User: The target is a bacterial TM2 domain-containing protein.

Target sequence: MSTVYILWIFGFTGAHRFYCGKPVSGTIYFFSLGIFGLGWLVDAFLVPKLYRDAPPFHSEGWVNRTLAWKFLTFLGIFGAHRMYLEKWLTGVLYLLTCGVFGLGYLYDFWTLDKQIIAANNFQWSGYLDRGGC

Starting minibinder: SPAHKAKKVAKLKARVHAIAKKAVKMLQADPDSPAAIKATIKTLRRLIRYSKKLIKESPDDPNSSFFGAYNLHNAEYYLDYVEAQ

The predicted pose of the binder on its target:
């Protein structure tokens, strides 16, 4: 639950809503700056409900979900989350283009959890290839 | 006999490795259908059972025990993920 409050600090992007599995409302926040700030401020009181209603996936893999979402929320326009996921080429691209003019930043809010799952699969697969014999 | 136990651990480690490779490939295919999701859950639960057995059977072999523990951790992580879908 503390992670949702932390992401809410940058909540005018809708980050806390994306994290809790509400990407449609997150997108609305992203383009409306948290419905002119009022929805964002109201969400400070709705965090427990958002967390309770979120999908029940709380496990951490080798690639930390909490850390990846913090990188996306606070440094995502510069591609920090992609660099954390070892996607250096697109990370540098985000740095040079400000998240591909913000659109890549929004795209990553929709897709970060899937990217995390793929990154953890890649790490597991590599271990099995090197150490499984 | 000690030699029989070592052979049993090696065989169990090979089994865990095969199931883990299968689980990784199933997860890479990104199962969307209820049948694919159910098959993935079944494979992950098998991996959990065999990884726990490997850990139990290899207390004196840190390499085999760690291999079991690492695969157990990943199997539990992905089982939680797939069940949340």
């Amino acid at each position: 639950m503390s992670t949702v409050y932390i992401l809410w600090i940058f909540g005018f992007t809708g980050a806390h809503r994306f994290y809790c599995g509400k990407p449609v409302s997150g997108t609305i926040y992203f383009f409306s700056l948290g419905i002119f700030g009022l929805g964002w401020l109201v969400d400070a009181f709705l965090v427990p409900k958002l967390y309770r209603d979120a999908p029940p996936f709380h496990s951490e893999g080798w690639v930390n979900r909490t850390l990846a979402w913090k990188f996306l929320t606070f440094l995502g326009i510069f591609g920090a989350h992609r660099m954390y996921l070892e996607k250096w080429l697109t990370g540098v691209l985000y740095l040079l283009t400000c998240g591909v003019f913000g659109l890549g930043y929004l795209y990553d809010f929709w897709t970060l959890d899937k990217q995390i799952i793929a990154a953890n699969n890649f790490q597991w697969s590599g271990y099995l290839d090197r150490g499984g014999c | 006999s000690p030699a029989h136990k070592a052979k049993k651990v090696a065989k169990l480690k090979a089994r865990v490795h095969a199931i883990a490779k299968k689980a990784v490939k199933m997860l890479q295919a990104d199962p969307d259908s209820p049948a694919a999701i159910k098959a993935t859950i079944k494979t992950l639960r098998r991996l959990i059972r065999y990884s726990k057995k490997l850990i139990k059977e290899s207390p004196d072999d840190p390499n085999s025990s760690f291999f079991g523990a690492y695969n157990l951790h990943n199997a539990e992580y992905y089982l939680d993920y797939v069940e949340a879908q």

Reply: All structures here are computed rather than measured, as is every judgment of whether a substitution strengthens, weakens or preserves binding.

User: If my goal is tighter predicted binding, is the tyrosine 78 to phenylalanine mutant worth synthesizing?

Reply: Likely yes; it is predicted to bind better. Tyr78, on the binder's third helix, lies against the target's Ile117, Asn120, Asn121 and Trp124. Phenylalanine keeps that packing but loses the hydrogen bonds to the backbone of Ile117 and Asn121, while the binder's Gln28 stops packing against Asn121. The ring seems to be what matters, and the hydroxyl's bonds may not repay the cost of shedding water. This mutant becomes the reference.

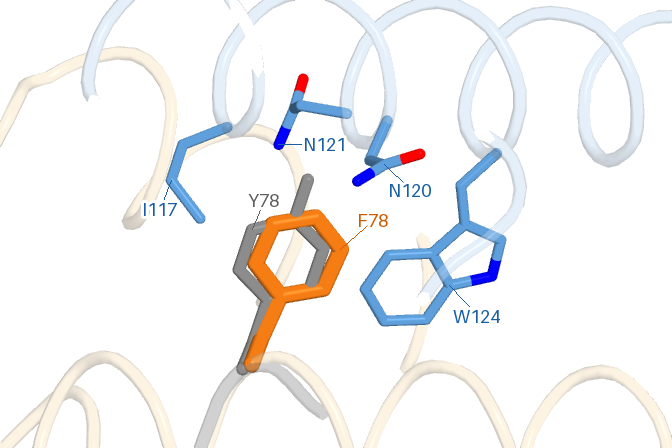
Tyrosine 78 to phenylalanine beside the target's Ile117, Asn120, Asn121 and Trp124, with the old side chain gray, the new one orange and target residues blue. Dashes in these pictures mark polar contacts in a single prediction; some don't hold up in repeat predictions, and the text doesn't count them.

User: Is combining alanine 14 to methionine, phenylalanine 67 to valine and asparagine 71 to valine a downgrade from the reference?

Reply: Yes, a large predicted downgrade, with no reliable bound structure. On the third helix, Phe67 rests on the target's Tyr127 and Leu128, and Asn71 hydrogen-bonds to its Trp124. Valine has neither the ring's reach nor the amide's polarity, so either loss could matter. Ala14, on the first helix, has no stable contact to lose.

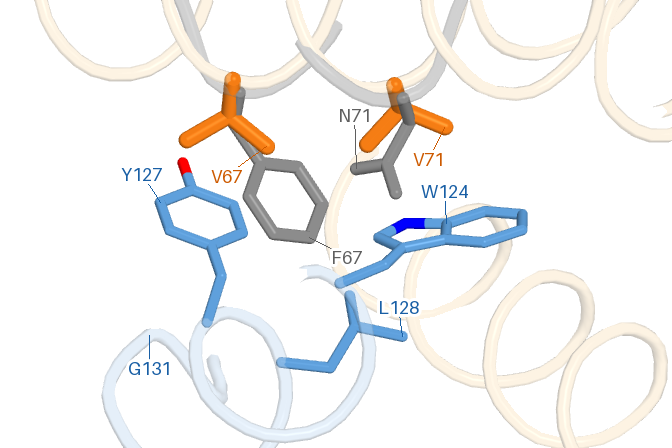
Phenylalanine 67 to valine and asparagine 71 to valine, overlaid on the reference pose near the target's Trp124, Tyr127 and Leu128.

User: Phenylalanine 66 to methionine, asparagine 71 to serine and alanine 75 to leucine would together impair recognition of the target. True?

Reply: True, severely so in the prediction, which finds no convincing complex. All sit on the third helix, where Phe66 touches the target's Tyr127, Asn71 bonds to its Trp124, and Ala75 just grazes that tryptophan. Serine may be too short for the bond and leucine too bulky for the space, but their effects cannot be separated.

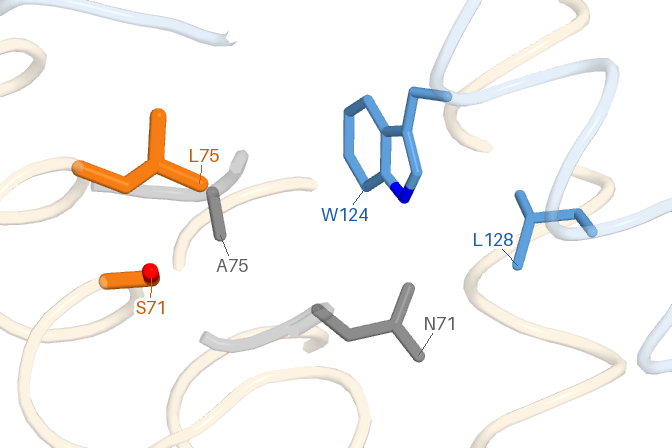
Alanine 75 to leucine and asparagine 71 to serine, overlaid on the reference pose by the target's Trp124 and Leu128.

User: Does tyrosine 70 to threonine make a weaker or stronger partner?

Reply: Much weaker, it appears; the prediction cannot place the binder with any certainty. Tyr70, on the third helix, lies against the target's Trp124 and Tyr127. Threonine is far smaller, so in this reference it probably leaves that aromatic surface poorly covered.

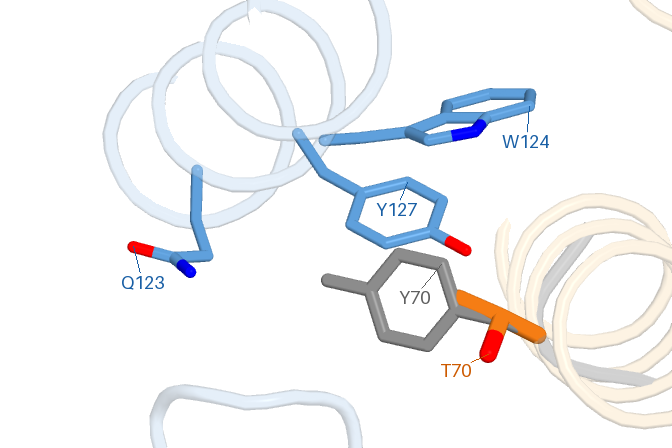
Tyrosine 70 to threonine, overlaid on the reference pose near the target's Gln123, Trp124 and Tyr127.

User: Do alanine 14 to leucine and tyrosine 77 to serine leave binding intact?

Reply: No, predicted binding is badly impaired, and no dependable pose emerges. The binder's Tyr77 spans the target's loop residues Phe57, Ser59, Glu60 and Gly61 and its helical Ile117 and Asn120, hydrogen-bonding to the last. Serine cannot bridge that distance. That is the likelier cause, though enlarging the binder's Ala14 may contribute.

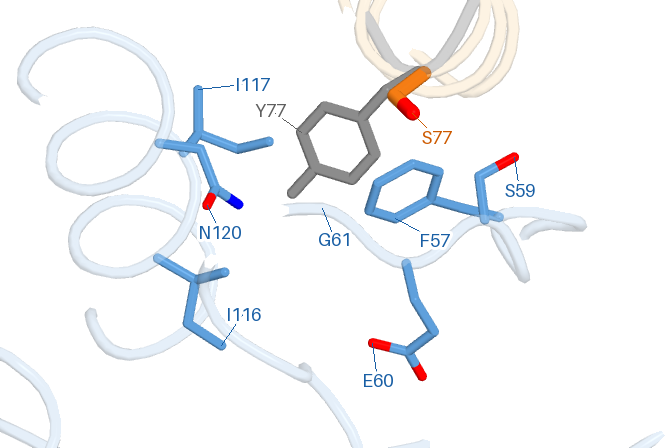
Tyrosine 77 to serine, overlaid on the reference pose among the target's Phe57, Ser59, Glu60, Ile117 and Asn120.

User: Does the binder do better with lysine 13 to arginine and glutamate 83 to leucine?

Reply: Yes, it is predicted to bind better. Neither original residue holds a lasting contact. Arg13, on the first helix, now hydrogen-bonds to the backbone of the target's Gly131, and the binder's His17 gains packing on the target's Leu128. Leu83, late in the third helix, stays off the interface. Arginine's long reach plausibly secures this edge, although it is not tested alone. Both substitutions join the reference.

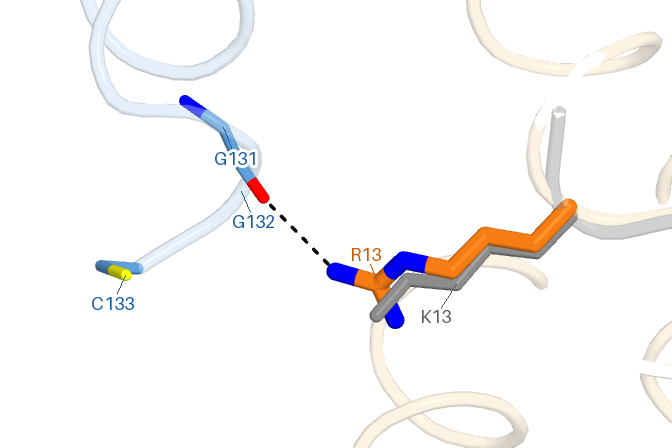
Lysine 13 to arginine near the target's Gly131, Gly132 and Cys133.

User: Is aspartate 80 to methionine worth making for tighter predicted binding?

Reply: No, it is predicted to bind worse. Asp80, on the third helix, touches the target's Phe57 and Ser59 and hydrogen-bonds to both the side chain and backbone of Ser59. Methionine keeps only the Phe57 contact. This loop seems to favor a short hydrogen-bond acceptor over a greasy chain.

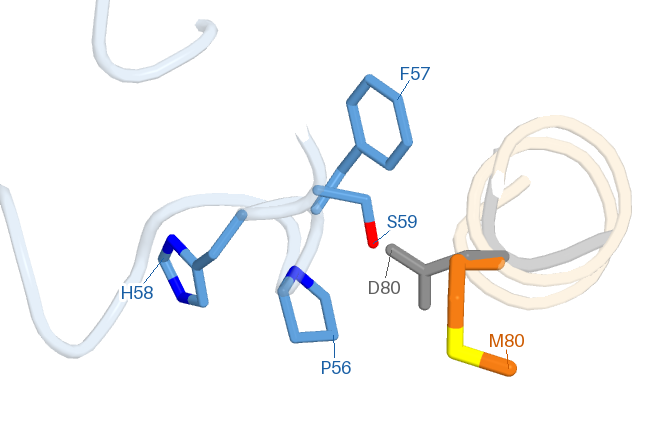
Aspartate 80 to methionine beside the target's Pro56, Phe57, His58 and Ser59.

User: Should tyrosine 70 to phenylalanine, aspartate 80 to lysine and tyrosine 81 to histidine together count as a downgrade?

Reply: Yes, a steep one by prediction. Phe70 still meets the target's Tyr127 but lacks the hydrogen bond that Tyr70 makes to its Gln123 in the current reference. Lys80 trades the target's Phe57 and Ser59 for His58, and His81 keeps Ile117 but loses Phe57. The binder's Tyr77 also slips off Phe57 and Ile117, and its Asp30 loses a salt bridge to the target's Lys114. The grip on the loop seems to loosen broadly.

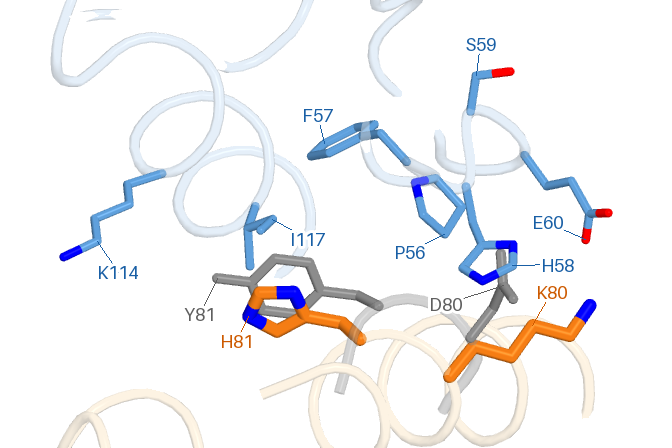
Aspartate 80 to lysine and tyrosine 81 to histidine near the target's Phe57, His58, Ser59, Lys114 and Ile117.

User: Proline 31 to aspartate would impair recognition. True?

Reply: Not true; predicted recognition stays about the same. Position 31 lies in the loop after the binder's first helix, and neither residue engages the target consistently, which probably explains the tolerance. The reference keeps proline.

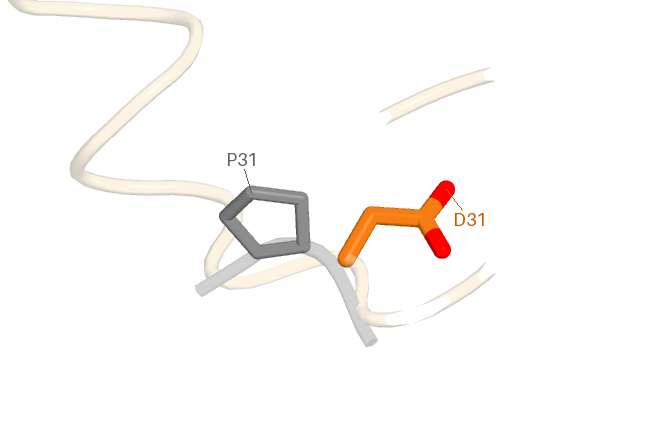
Proline 31 to aspartate, with no target residue close enough to be drawn.

User: Is a mutant with aspartate 30 to asparagine and alanine 75 to valine a weaker or stronger partner?

Reply: Far weaker, according to the prediction, with no trustworthy binding mode. Asparagine removes the charge that pairs the binder's loop residue Asp30 with the target's Lys114. Valine adds branching where Ala75 only brushes the target's Trp124. Crowding at 75 would also fit the earlier leucine mutant, but neither substitution is isolated.

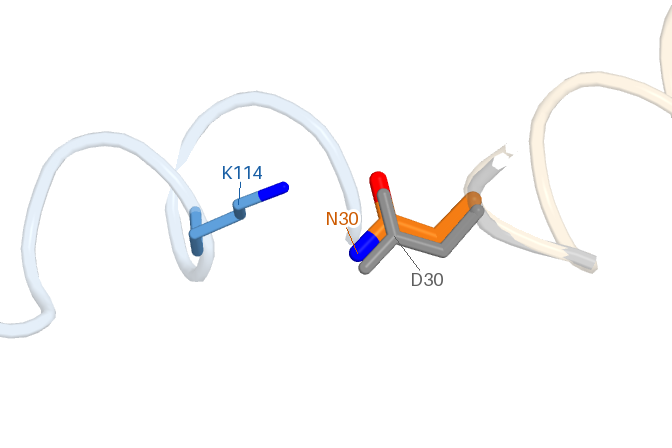
Aspartate 30 to asparagine, overlaid on the reference pose beside the target's Lys114.

User: Does binding survive tyrosine 77 to arginine with alanine 84 to leucine?

Reply: No, it is expected to suffer greatly, and the modelled placement is uncertain. Arginine is long, but flexible and charged, probably a poor stand-in for Tyr77's ring between the target's loop and helix. Ala84, near the binder's end, nestles against the target's Pro56 and Phe57, where leucine may not fit.

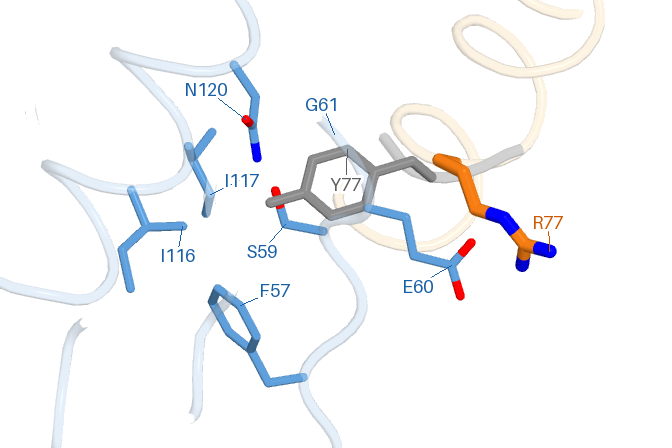
Tyrosine 77 to arginine among the target's Phe57, Ser59, Glu60, Ile117 and Asn120.

User: Is predicted binding better with glutamine 28 to proline and asparagine 74 to glutamate?

Reply: No, it is predicted to be much worse. Pro28 loses glutamine's packing and hydrogen bond with the target's Asn121 and may distort the first helix. Glu74, on the third helix, still touches the target's Trp124 but puts a charge against its ring. The binder's Tyr70 exchanges its Gln123 bond for Trp124 packing, and Asp80 loses Phe57 and the Ser59 backbone bond, suggesting that the whole binder shifts.

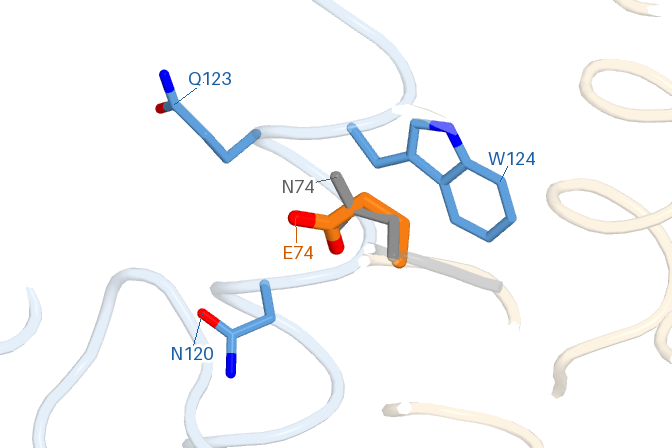
Asparagine 74 to glutamate near the target's Asn120, Gln123 and Trp124.

User: Would phenylalanine 78 to aspartate be worth synthesizing?

Reply: No, it is expected to bind far worse, and no credible complex is predicted. Aspartate replaces the ring lying against the target's Ile117, Asn120, Asn121 and Trp124 with a short, charged group. Together with phenylalanine's advantage over tyrosine, this suggests a site that prefers nonpolar bulk.

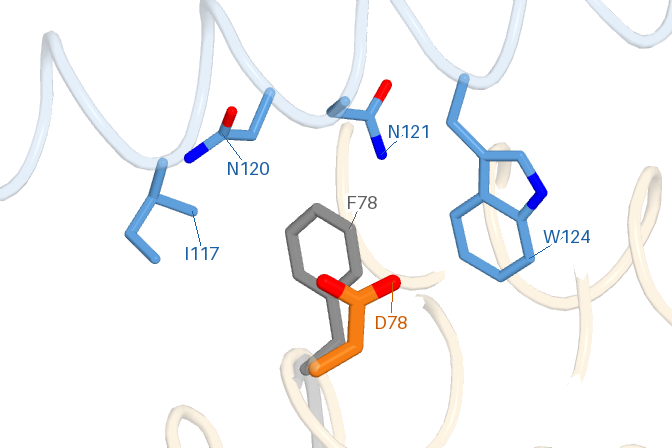
Phenylalanine 78 to aspartate, overlaid on the reference pose by the target's Ile117, Asn120, Asn121 and Trp124.

User: Is asparagine 74 to valine with aspartate 80 to threonine a downgrade?

Reply: Yes, a predicted downgrade. Val74 stays against the target's Trp124. Thr80 retains the packing on Phe57 and Ser59 and the bond to the serine's side chain but, like methionine and lysine, misses its backbone. The binder's Ala23 and Tyr70 gain the target's Trp124 and Trp62, respectively, while Gln28 and Tyr70 lose their hydrogen bonds and Ala84 leaves Phe57. The new packing apparently does not cover those losses.

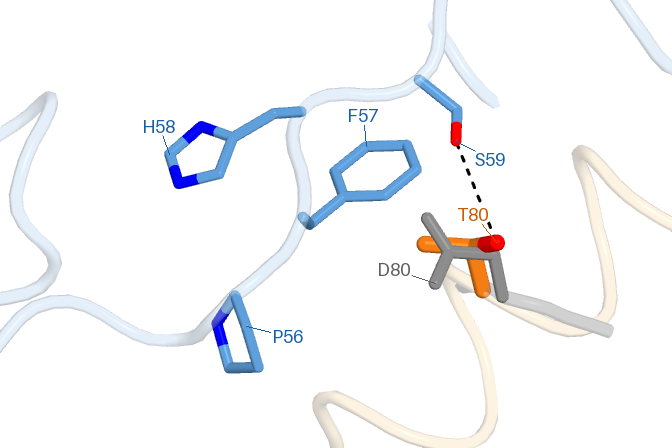
Aspartate 80 to threonine beside the target's Pro56, Phe57, His58 and Ser59.

User: Tyrosine 81 to glutamate would impair recognition. True?

Reply: True; predicted recognition falls sharply, leaving no well-defined pose. Tyr81, on the third helix, covers the target's Phe57 and Ile117. Both are hydrophobic, so they probably suit a broad ring much better than a carboxylate.

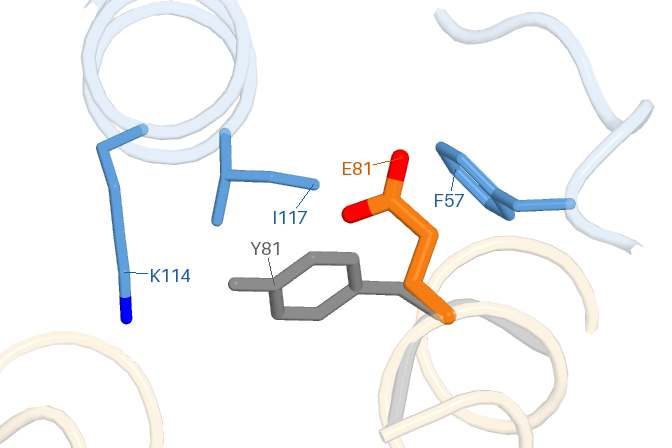
Tyrosine 81 to glutamate, overlaid on the reference pose near the target's Phe57, Lys114 and Ile117.

User: Do tyrosine 70 to threonine and tyrosine 77 to aspartate give a weaker or stronger partner?

Reply: Much weaker, it appears, without a reliable predicted arrangement. The binder gives up the ring that meets the target's Gln123 and Tyr127 and the one linking its loop to Ile117 and Asn120. Asp77 may also repel the target's Glu60. Since Thr70 alone already brings a large predicted loss, aspartate's share is unclear.

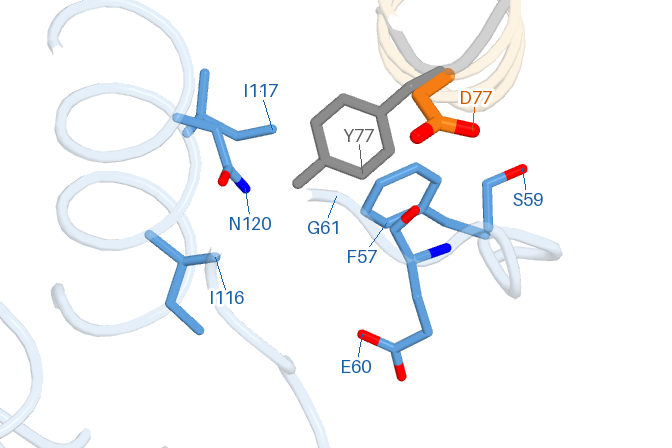
Tyrosine 77 to aspartate, overlaid on the reference pose among the target's Phe57, Ser59, Glu60, Ile117 and Asn120.

User: Do isoleucine 19 to leucine and tyrosine 81 to proline leave binding intact?

Reply: No, they are predicted to impair it heavily, and the docking is uncertain. Ile19, on the first helix, has no regular target contact, and leucine is a mild replacement. Proline is the stronger suspect, since it removes the ring covering the target's Phe57 and Ile117 and may break the third helix.

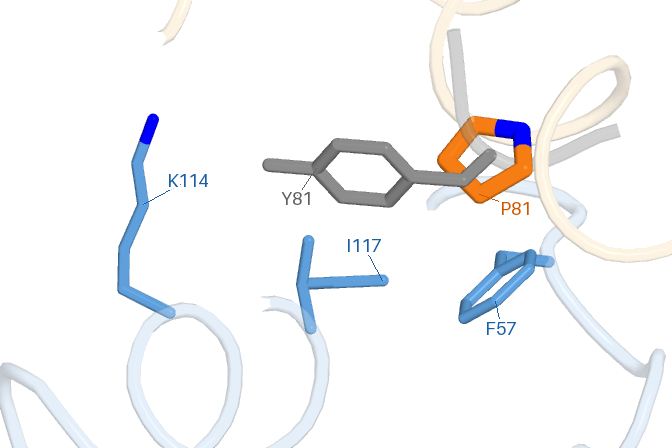
Tyrosine 81 to proline, overlaid on the reference pose near the target's Phe57, Lys114 and Ile117.

User: Is predicted binding better with alanine 35 to lysine, tyrosine 70 to threonine and asparagine 74 to phenylalanine?

Reply: Yes, better in the prediction. Where Asn74 touches only the target's Trp124, Phe74 packs against both Trp124 and Trp62. Thr70 gives up the Gln123 bond but keeps Tyr127 and reaches Trp62, and the binder's Ala23 gains Trp124. Position 35, on the second helix, remains off the interface. Given threonine's earlier losses, a plausible reading is that Phe74 supplies the missing aromatic surface while Thr70 makes room one turn away, though no mutant tests Phe74 alone. All three are kept.

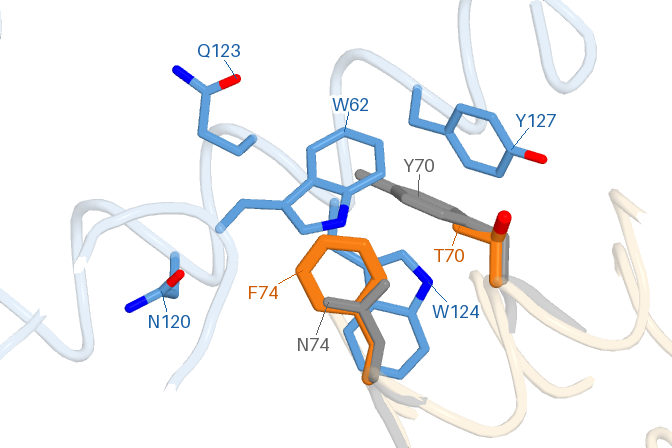
Tyrosine 70 to threonine and asparagine 74 to phenylalanine near the target's Trp62, Gln123, Trp124 and Tyr127.

User: Which design is best overall, and what does this target want?

Reply: That last mutant, with Arg13, Lys35, Thr70, Phe74, Phe78 and Leu83. Its modelled interface is confident, and it is predicted to bind far better than the start.

Final sequence: SPAHKAKKVAKLRARVHAIAKKAVKMLQADPDSPKAIKATIKTLRRLIRYSKKLIKESPDDPNSSFFGATNLHFAEYFLDYVLAQ

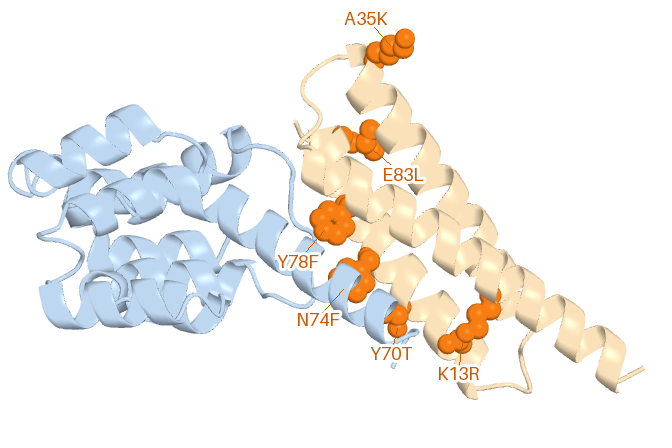
The final complex, with the target pale blue, the binder pale orange and side chains that differ from the start as orange spheres.

The predictions favor aromatic rings along the binder's third helix: Phe67 on the target's Tyr127 and Leu128, Phe74 on its Trp62 and Trp124, Phe78 on Asn120, Asn121 and Trp124, Tyr77 between its loop and helix, and Tyr81 on Phe57 and Ile117. Threonine at 70 is favored only in the combination containing Phe74.

Around those rings, they favor hydrogen bonds from the binder's Asp80, Asn71, Gln28 and Arg13 to the target's Ser59, Trp124, Asn121 and Gly131, respectively. The first helix adds packing on Trp124 and Leu128.

They disfavor acidic residues at binder positions 78 and 81, and replacing Asp80. With less certainty, because those substitutions come in groups, they also argue against replacing Tyr77, enlarging Ala75 or Ala84, and putting proline in the contacting helices.